# An antibody Fv against a Streptomyces RidA family protein

Target, a RidA family protein from Streptomyces: MTSEAVRRVQSGSPWEESFGFARAVAAGDHVVVAGTTAFKGDVLYGDGDPYEQTKVAFTTALEAIGEFGLGIESVTRTRVHLAHSRDVDAVGRAHKELFDAVRPVTTLLVVQGFMDSRVLVSVELEAFRGQ

Starting Fv: VH: EVQLQESGPSLVKPSQTLSLTCSVTGDSIKYLEWSWIRKFPGNKLEYMGYIWPEGIIYYHPSLKSRISITRDTSKNQYYLQLNSVTTEDTATYYCARLSLDYWGQGTSVTVSS VL: DIVLTQSPATLSVTPGDSVSLSCRASQSVSYALHWYQQKSHESPRLLIKYASKLESGIPSRFSGSGSGTDFTLSINSVETEDFGMYFCQQRYDTTNTFGGGTKLEIK

Computed backbone of the complex, before any changes:
């Protein structure tokens, strides 16, 4: 029961290989995307800018569901983890600008931090292939 | 190194359309928010709008009826179009990343008969 | 629209003086307040983001403080290269409004 019912996408990140996980997984009509930051390769976008980090992280996660033929309109849930409570308004603005037309359910949490101290935001998303 | 460069006409007649190009090198416009800003005589700055991946676009409400921001990712360029200009649109126009760590040099546009 | 009022409009100082520039918002912008410098014939340069975060490459004599409606840019021991215009910007809502600016000039 290898990959025929479940499809996986890797992004080449060292963390995926080192910890044994995928960028995104499609199990039938349900797609999930791993925790995603504003890193593109070795480059962090939006250093010191939680608004930009949120937008870049979600854009990257949306690209991952695009590998399964899904777009932003298929997103059913977002999860947002932020390192500092003071950044909540910037993160909320970014989320609203991206998703106001879609209105996924969401969870927003303040967390202790991330592996790289410059990361202000990490996101996850889930999508569903309707119809 | 990221560089932005504005180009377009320096003189536009009233009622015409102002069209400007921002050429970006050193970064891809696919992944970030790319903005237009202008500075009026008297040092007043106005944020005009942005374009973002997946076609998400923002226009300042005061300009919404006249402004269009578009892009061509194959040329790594984005564009400003401002319709029905008046002398009040005379300004220096800048392109910038919204993180605002990189700005173009600016291009001066005069609207006059 | 969120209005940002900068004061004073002009500040005349001698190199070596320490100065503070004020930006007051018409409503709370939380921490979403940024500071830019624009010297003659140059594009604006980001100095401070999110009220107090110094941009990489900006001298440590610049600092920012405040939240909500009242914000301050401080320059400790002004250098000759610091003269020019200083603008605040809110990035709390999508209008991204700028203040009217403060001109820092040599006395």
């Amino acid at each position: 029961m290898t990959s025929e019912a479940v499809r996986r996408v890797q992004s080449g990140s060292p963390w995926e290989e080192s910890f044994g996980f995928a960028r995104a997984v499609a199990a039938g009509d349900h797609v999930v995307v791993a925790g995603t930051t504003a890193f593109k390769g070795d480059v962090l976008y939006g250093d010191g800018d939680p608004y930009e980090q949120t937008k870049v992280a979600f854009t990257t996660a949306l690209e991952a569901i695009g590998e399964f033929g899904l777009g932003i309109e298929s997103v059913t849930r977002t999860r947002v983890h932020l390192a500092h409570s003071r950044d909540v308004d910037a993160v909320g603005r970014a989320h609203k600008e991206l998703f106001d037309a879609v209105r996924p359910v969401t969870t927003l949490l303040v967390v202790q931090g991330f592996m790289d101290s410059r990361v202000l935001v990490s996101v996850e998303l889930e999508a569903f292939r309707g119809q | 190194e990221v560089q932005l460069q504005e180009s377009g006409p320096s003189l536009v007649k009233p009622s015409q359309t102002l069209s400007l190009t921002c050429s970006v090198t050193g970064d891809s416009i696919k992944y970030l928010e790319w903005s237009w800003i202008r500075k009026f005589p008297g040092n007043k700055l106005e944020y005009m709008g942005y374009i973002w991946p997946e076609g998400i676009i923002y226009y300042h409400p005061s300009l919404k009826s006249r402004i269009s921001i578009t892009r061509d990712t194959s040329k790594n360029q984005y564009y400003l179009q401002l319709n029905s200009v008046t002398t009040e649109d005379t300004a220096t126009y800048y392109c910038a990343r919204l993180s605002l760590d990189y700005w173009g040099q600016g291009t001066s546009v005069t609207v006059s008969s | 629209d969120i209005v940002l009022t900068q004061s004073p409009a002009t500040l005349s100082v001698t190199p070596g003086d320490s100065v503070s520039l004020s930006c007051r918002a018409s409503q709370s912008v939380s921490y979403a307040l940024h500071w830019y410098q624009q010297k003659s014939h140059e594009s604006p340069r980001l100095l401070i983001k999110y009220a107090s975060k110094l941009e990489s490459g900006i001298p440590s004599r610049f600092s920012g403080s405040g939240s909500g409606t009242d914000f301050t840019l401080s320059i400790n021991s002004v250098e000759t290269e610091d003269f020019g215009m200083y603008f605040c910007q809110q990035r709390y809502d999508t209008t991204n409004t700028f203040g009217g600016g403060t001109k820092l000039e040599i006395k």

Binder residues carry the prefix H: (heavy chain) or L: (light chain), and target residues have none. Numbering is sequential along each chain.

The site covered two helical stretches of the target, P50 to E63 and R86 to L98, along with K40, the strand residue Y45 and the loop D47 to D49. Much of this surface was charged. The heavy chain lay around Y51, E52, K55 and L98, while the light chain met the loop, R86, D89 and R93. Both chains reached E97.

All structures and outcomes here were computed, with a prediction rather than an assay deciding each comparison. Each design was built on the best one so far, called the working design, and judged against it.

## CDR-H2 and CDR-L3 around E97 and L98

The first mutation, H:W52D, replaced a tryptophan that lay against K55 and L98 and hydrogen-bonded to T59. For this variant, predicted affinity fell sharply relative to the starting design. The binder could no longer be placed reliably on the target. Aspartate might in principle pair with K55, but it was probably too small and polar to replace the broad indole ring.

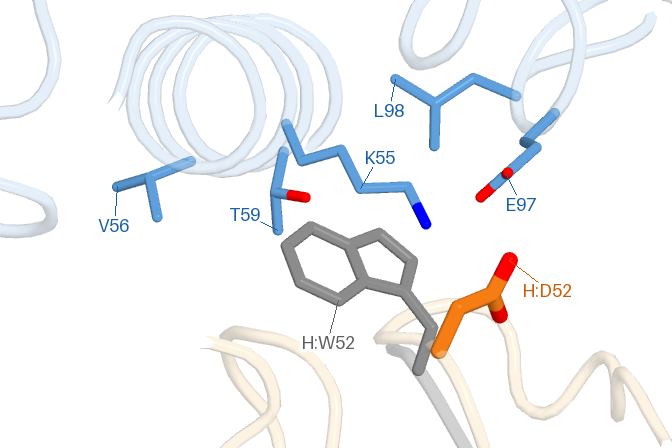
H:W52D laid onto the earlier design's pose, with the old side chain gray, the new one orange and target residues K55, V56, T59, E97 and L98 blue. The close-ups each come from a single predicted structure, whose polar contacts are dashed; the description keeps to bonds found in a majority of the models.

H:I56L exchanged an isoleucine resting on L98 for its isomer. According to the prediction, this made the binder no better or worse at holding the target, and it was not kept. Leucine touched both L98 and E97, suggesting that either greasy side chain could serve here.

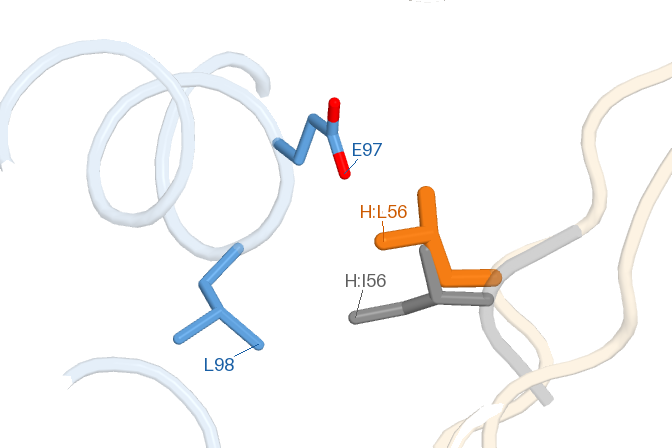
H:I56L beside target residues E97 and L98.

In CDR-L3, L:T94Y enlarged a threonine that sat against E97. This form was predicted to perform far worse than the working design. No dependable bound structure emerged, so the cause was uncertain, though the ring may have been too bulky for the space.

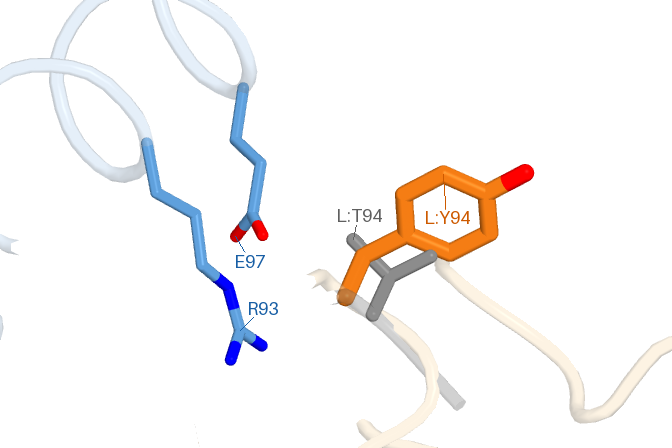
L:T94Y laid onto the earlier design's pose, with target residues R93 and E97.

H:I56D put an acid in place of the isoleucine on L98. It rendered the binder much less potent in the prediction, and left its position on the target unresolved. Since leucine had been tolerated, the likely trouble was a carboxylate next to nonpolar L98 and acidic E97.

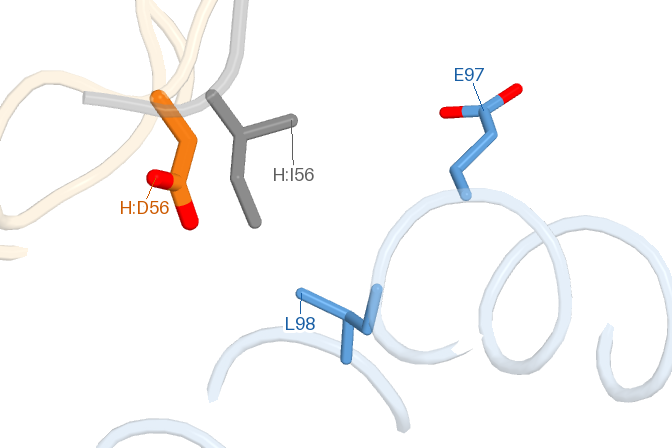
H:I56D laid onto the earlier design's pose, with target residues E97 and L98.

H:P53I replaced a proline that only grazed T59. Its computed effect was to strengthen binding, and this became the working design. The new isoleucine leaned on L98, while H:I56 lost that contact and H:Y31 gained one with T59. Better nonpolar coverage may have helped, as may freeing the loop from proline's constraint.

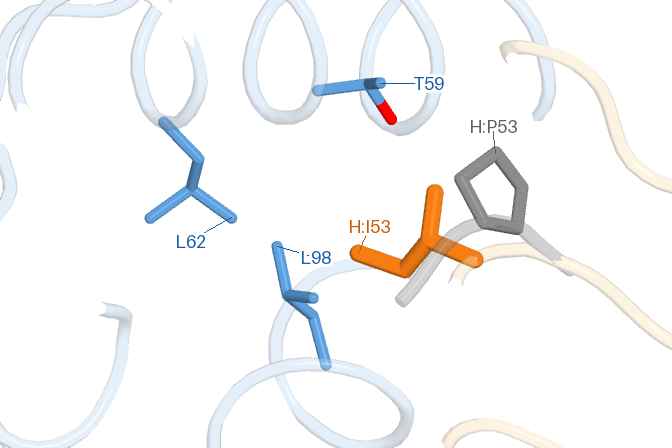
H:P53I with target residues T59, L62 and L98.

## The light chain near G48 and R86

L:Y31D and L:K53P came together, replacing a tyrosine that lay on R86 and a lysine that lay on G48. For the double variant, predicted affinity dropped far below that of the working design. The modelled complex was too uncertain to read contacts from. Losing the ring, losing the positive charge or constraining CDR-L2 with proline could each have contributed.

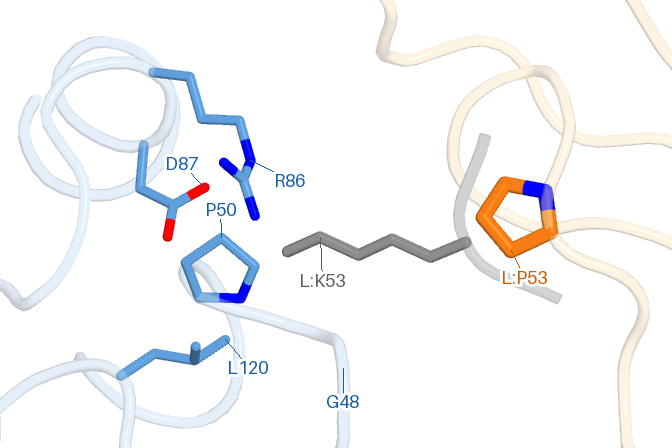
L:K53P with target residues G48, P50, R86, D87 and L120.

L:K53Q changed only the lysine on G48. The prediction was that this made the binder worse at holding the target. Glutamine still rested on G48, so the contacts did not explain the loss. One possibility was that lysine's charge suited the flanking acids, D47 and D49.

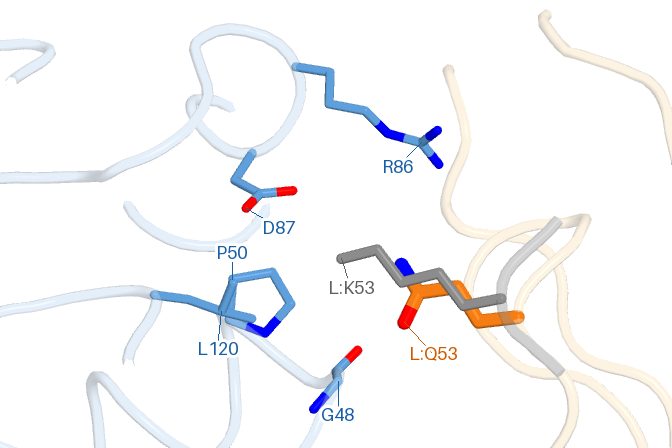
L:K53Q with target residues G48, P50, R86, D87 and L120.

## Along the target's helices

The next design combined H:L32Y, at a leucine touching Y45, with H:Y50K, at a tyrosine hydrogen-bonded to E97. Against the target, it was predicted to perform worse than the working design.

H:Y32 touched Y45 and E52, and H:K50 formed a hydrogen bond to Y51 and a salt bridge to E97. Salt bridges also appeared from H:K30 to E63 and from L:R91 to D49. However, H:K50 sat near the like-charged K55, and H:D27 lost a hydrogen bond to Y45. These costs may have outweighed the gains, though neither mutation could be singled out.

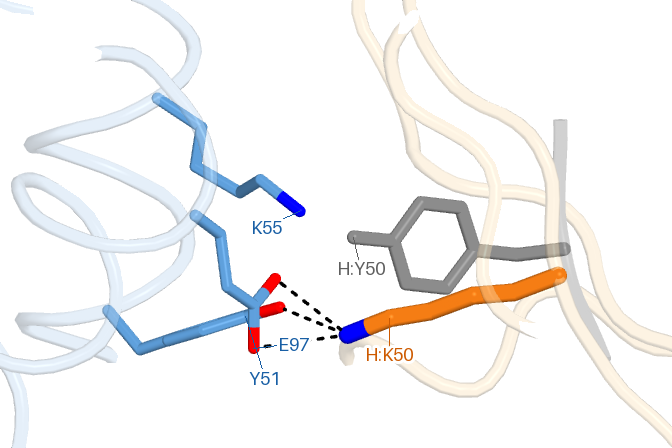
H:Y50K with target residues Y51, K55 and E97.

H:E54Q neutralized a CDR-H2 glutamate that had no consistent contact with the target. It rendered the binder more potent in the prediction and was carried forward. Glutamine lay against I72 and hydrogen-bonded to its backbone, and H:I56 returned to L98. An amide can donate a hydrogen bond where a carboxylate cannot, and shedding a negative charge may also have suited this acid-rich target.

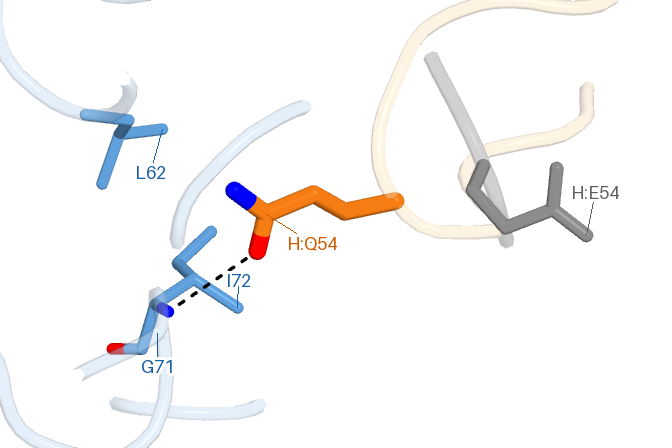
H:E54Q with target residues L62, G71 and I72.

H:L32P and L:S52D were introduced together, at the leucine on Y45 and at a serine that just brushed R86. Their predicted effect was to strengthen binding, and both entered the working design.

H:P32 settled against K55 and V56, and L:D52 formed a salt bridge with R86. H:Y31 moved from E63 to Y45 and E52, hydrogen-bonding to the latter. Meanwhile H:I53 lost a contact with T59, and H:Q54 lost its bond to I72. The gain could have come from the reseated CDR-H1, the new charge pair or both.

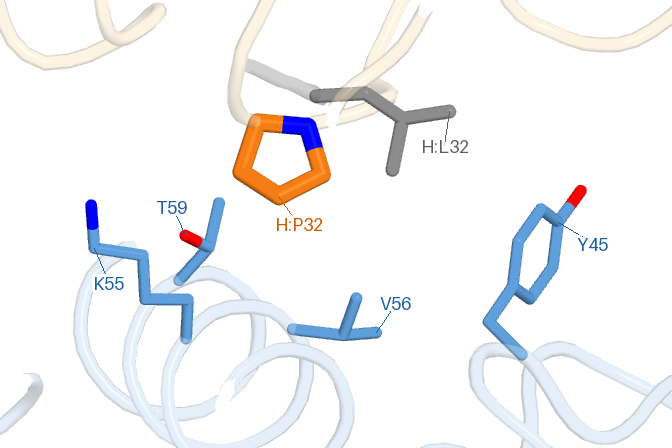
H:L32P with target residues Y45, K55, V56 and T59.

H:Y31N then replaced the tyrosine lying on Y45 and E52. Predicted affinity stayed about level with the working design, which kept its tyrosine. Asparagine hydrogen-bonded to K40 and Y45, H:E33 gained contact with Y51, and H:Y50 lost its bond to K55. The gains and losses appeared to cancel.

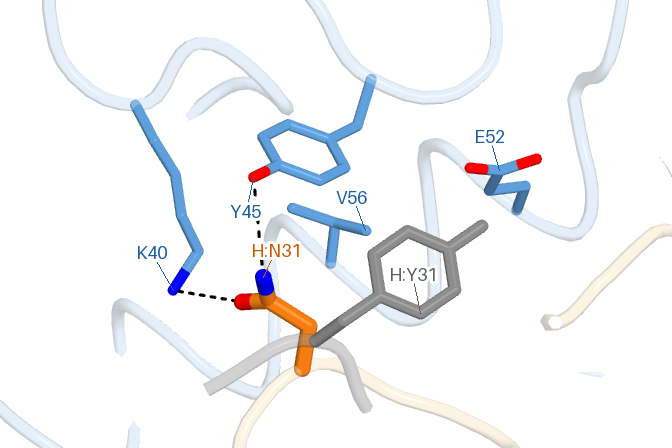
H:Y31N with target residues K40, Y45, E52 and V56.

## CDR-L2 and the acidic loop

L:K53T shortened the lysine that now lay on G48, hydrogen-bonded to its backbone and sat near the like-charged R86. According to the prediction, it left the binder worse at holding the target. Threonine scarcely reached G48. As with glutamine, the missing charge may have mattered, here compounded by the shorter reach.

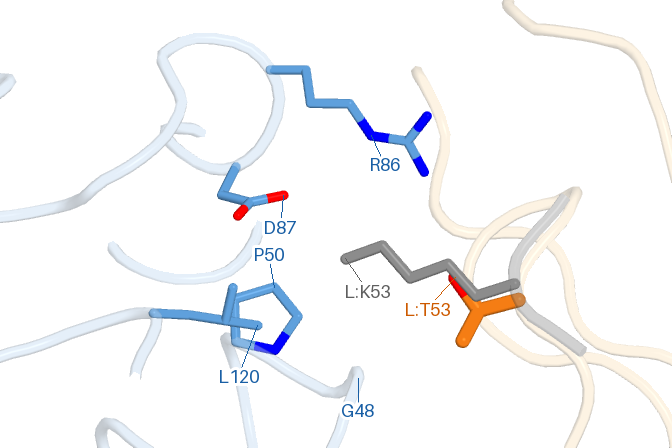
L:K53T with target residues G48, P50, R86, D87 and L120.

L:Y50E replaced a tyrosine that hydrogen-bonded to D49, nestled against D49, P50 and A90, and bonded to R86 through its own backbone. This form was predicted to perform far worse than the working design. Glutamate kept the P50 contact and the backbone bond, but brought its charge close to D49 and D87. Repulsion and the loss of the ring's contacts were the likely causes.

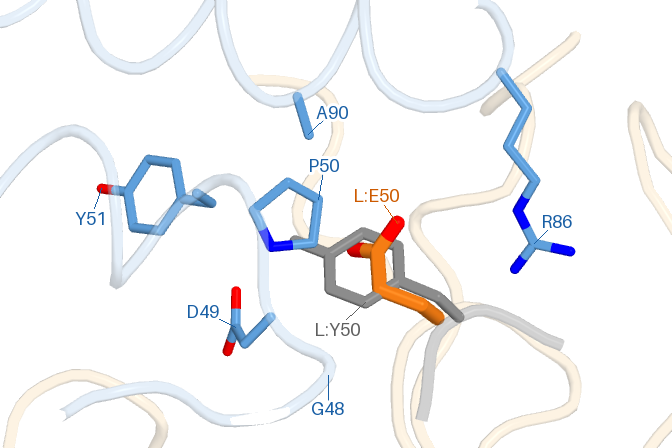
L:Y50E with target residues G48, D49, P50, Y51, R86 and A90.

## CDR-H1 and CDR-H3

H:K30H changed a lysine that made only glancing contact with K40, T59 and E63. It rendered the binder neither more nor less potent in the prediction and was not adopted. Histidine found no lasting partner, suggesting that this position contributed little.

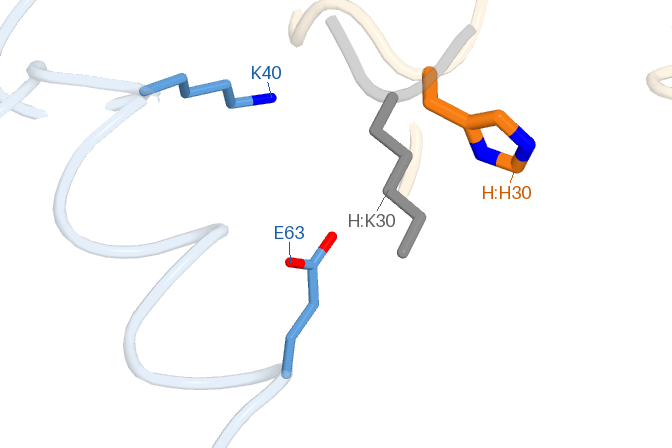
H:K30H with target residues K40 and E63.

H:L98Y enlarged a CDR-H3 leucine tucked against Y51, E52 and K55. Its computed effect was to weaken binding. Tyrosine hydrogen-bonded to D49 and the backbone of E52, but gave up the K55 contact, and H:Y31 lost its bond to E52. The larger ring probably disturbed a fit worth more than the new bonds.

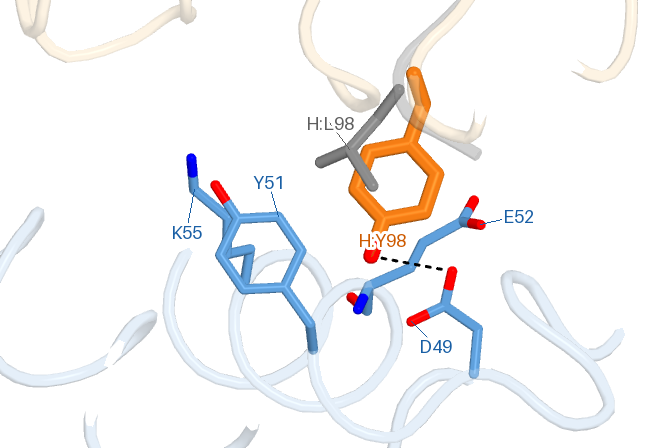
H:L98Y with target residues D49, Y51, E52 and K55.

## The light-chain loops at R86, G48 and R93

L:Y31F removed the hydroxyl from the tyrosine on R86. For this variant, predicted affinity stayed roughly level, and the working design was unchanged. Phenylalanine still lay on R86, implying that the ring supplied the useful contact.

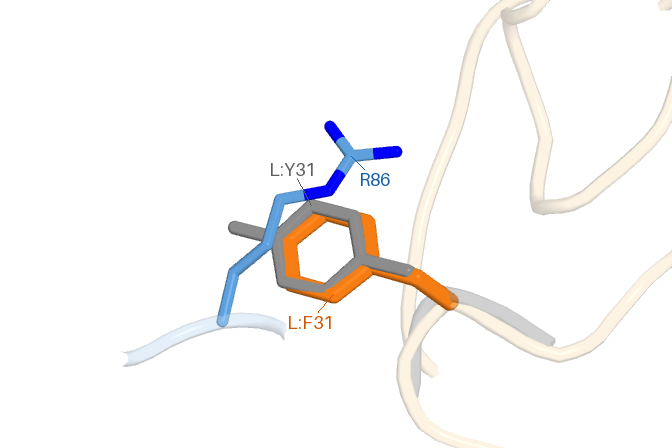
L:Y31F beside target residue R86.

L:K53Y and L:D93E together replaced the lysine bonded to G48 and an aspartate whose backbone bonded to R93. According to the prediction, the pair made the binder worse at holding the target.

L:Y53 lay on D47 and G48 and hydrogen-bonded to D47, but L:E93 hardly met R93. L:N96 also lost its bond to R93, L:T94 gained one to E97, and H:D101 came near the like-charged E52. Either the missing lysine or the loosened hold on R93 could have been responsible.

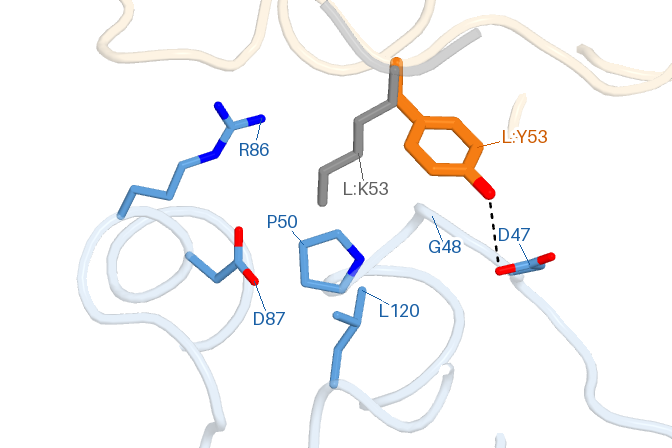
L:K53Y with target residues D47, G48, P50, R86, D87 and L120.

## The whole interface

The best design carried H:L32P, H:P53I, H:E54Q and L:S52D, and was predicted to bind far better than the starting Fv, with a confidently modelled interface.

Its sequence: VH: EVQLQESGPSLVKPSQTLSLTCSVTGDSIKYPEWSWIRKFPGNKLEYMGYIWIQGIIYYHPSLKSRISITRDTSKNQYYLQLNSVTTEDTATYYCARLSLDYWGQGTSVTVSS VL: DIVLTQSPATLSVTPGDSVSLSCRASQSVSYALHWYQQKSHESPRLLIKYADKLESGIPSRFSGSGSGTDFTLSINSVETEDFGMYFCQQRYDTTNTFGGGTKLEIK

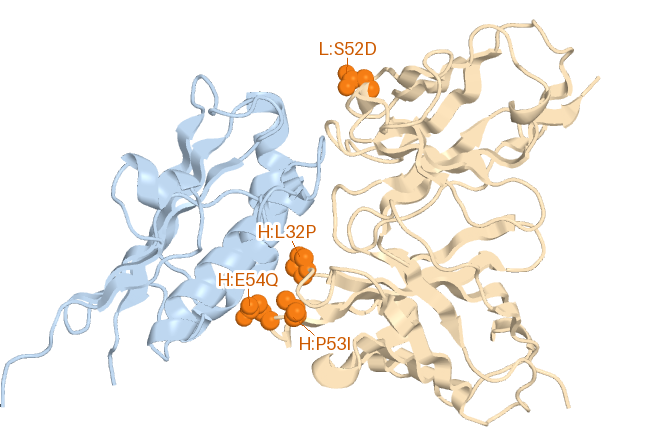
The final complex, with the target pale blue, the binder pale orange and the side chains that differ from the start as orange spheres.

In the heavy chain, the predictions favored nonpolar cover for the target's L98: tryptophan at H:52 and isoleucine or leucine at H:56. They preferred isoleucine to proline at H:53 and glutamine to glutamate at H:54, although the contacts first seen there shifted, with H:Q54 ending against L62. Leucine suited H:98 better than tyrosine, while H:E33 and H:Y50 supplied polar bonds to Y51, K55 and E97. H:30 and H:31 each tolerated the one substitution tried.

In the light chain, the predictions favored tyrosine at L:50 against D49 and P50, lysine at L:53 beside the acidic loop, an aromatic ring at L:31 on R86, and compact threonine at L:94. Aspartate at L:52, paired with R86, was supported only in combination with proline at H:32.

The changes to avoid, by these predictions, were acids at H:52, H:56 or L:50, tyrosine's bulk at L:94 or H:98, and loss of the L:53 lysine. Added hydrogen bonds and salt bridges did not by themselves ensure better predicted binding, so each was best weighed against the contacts it displaced and the charges around it.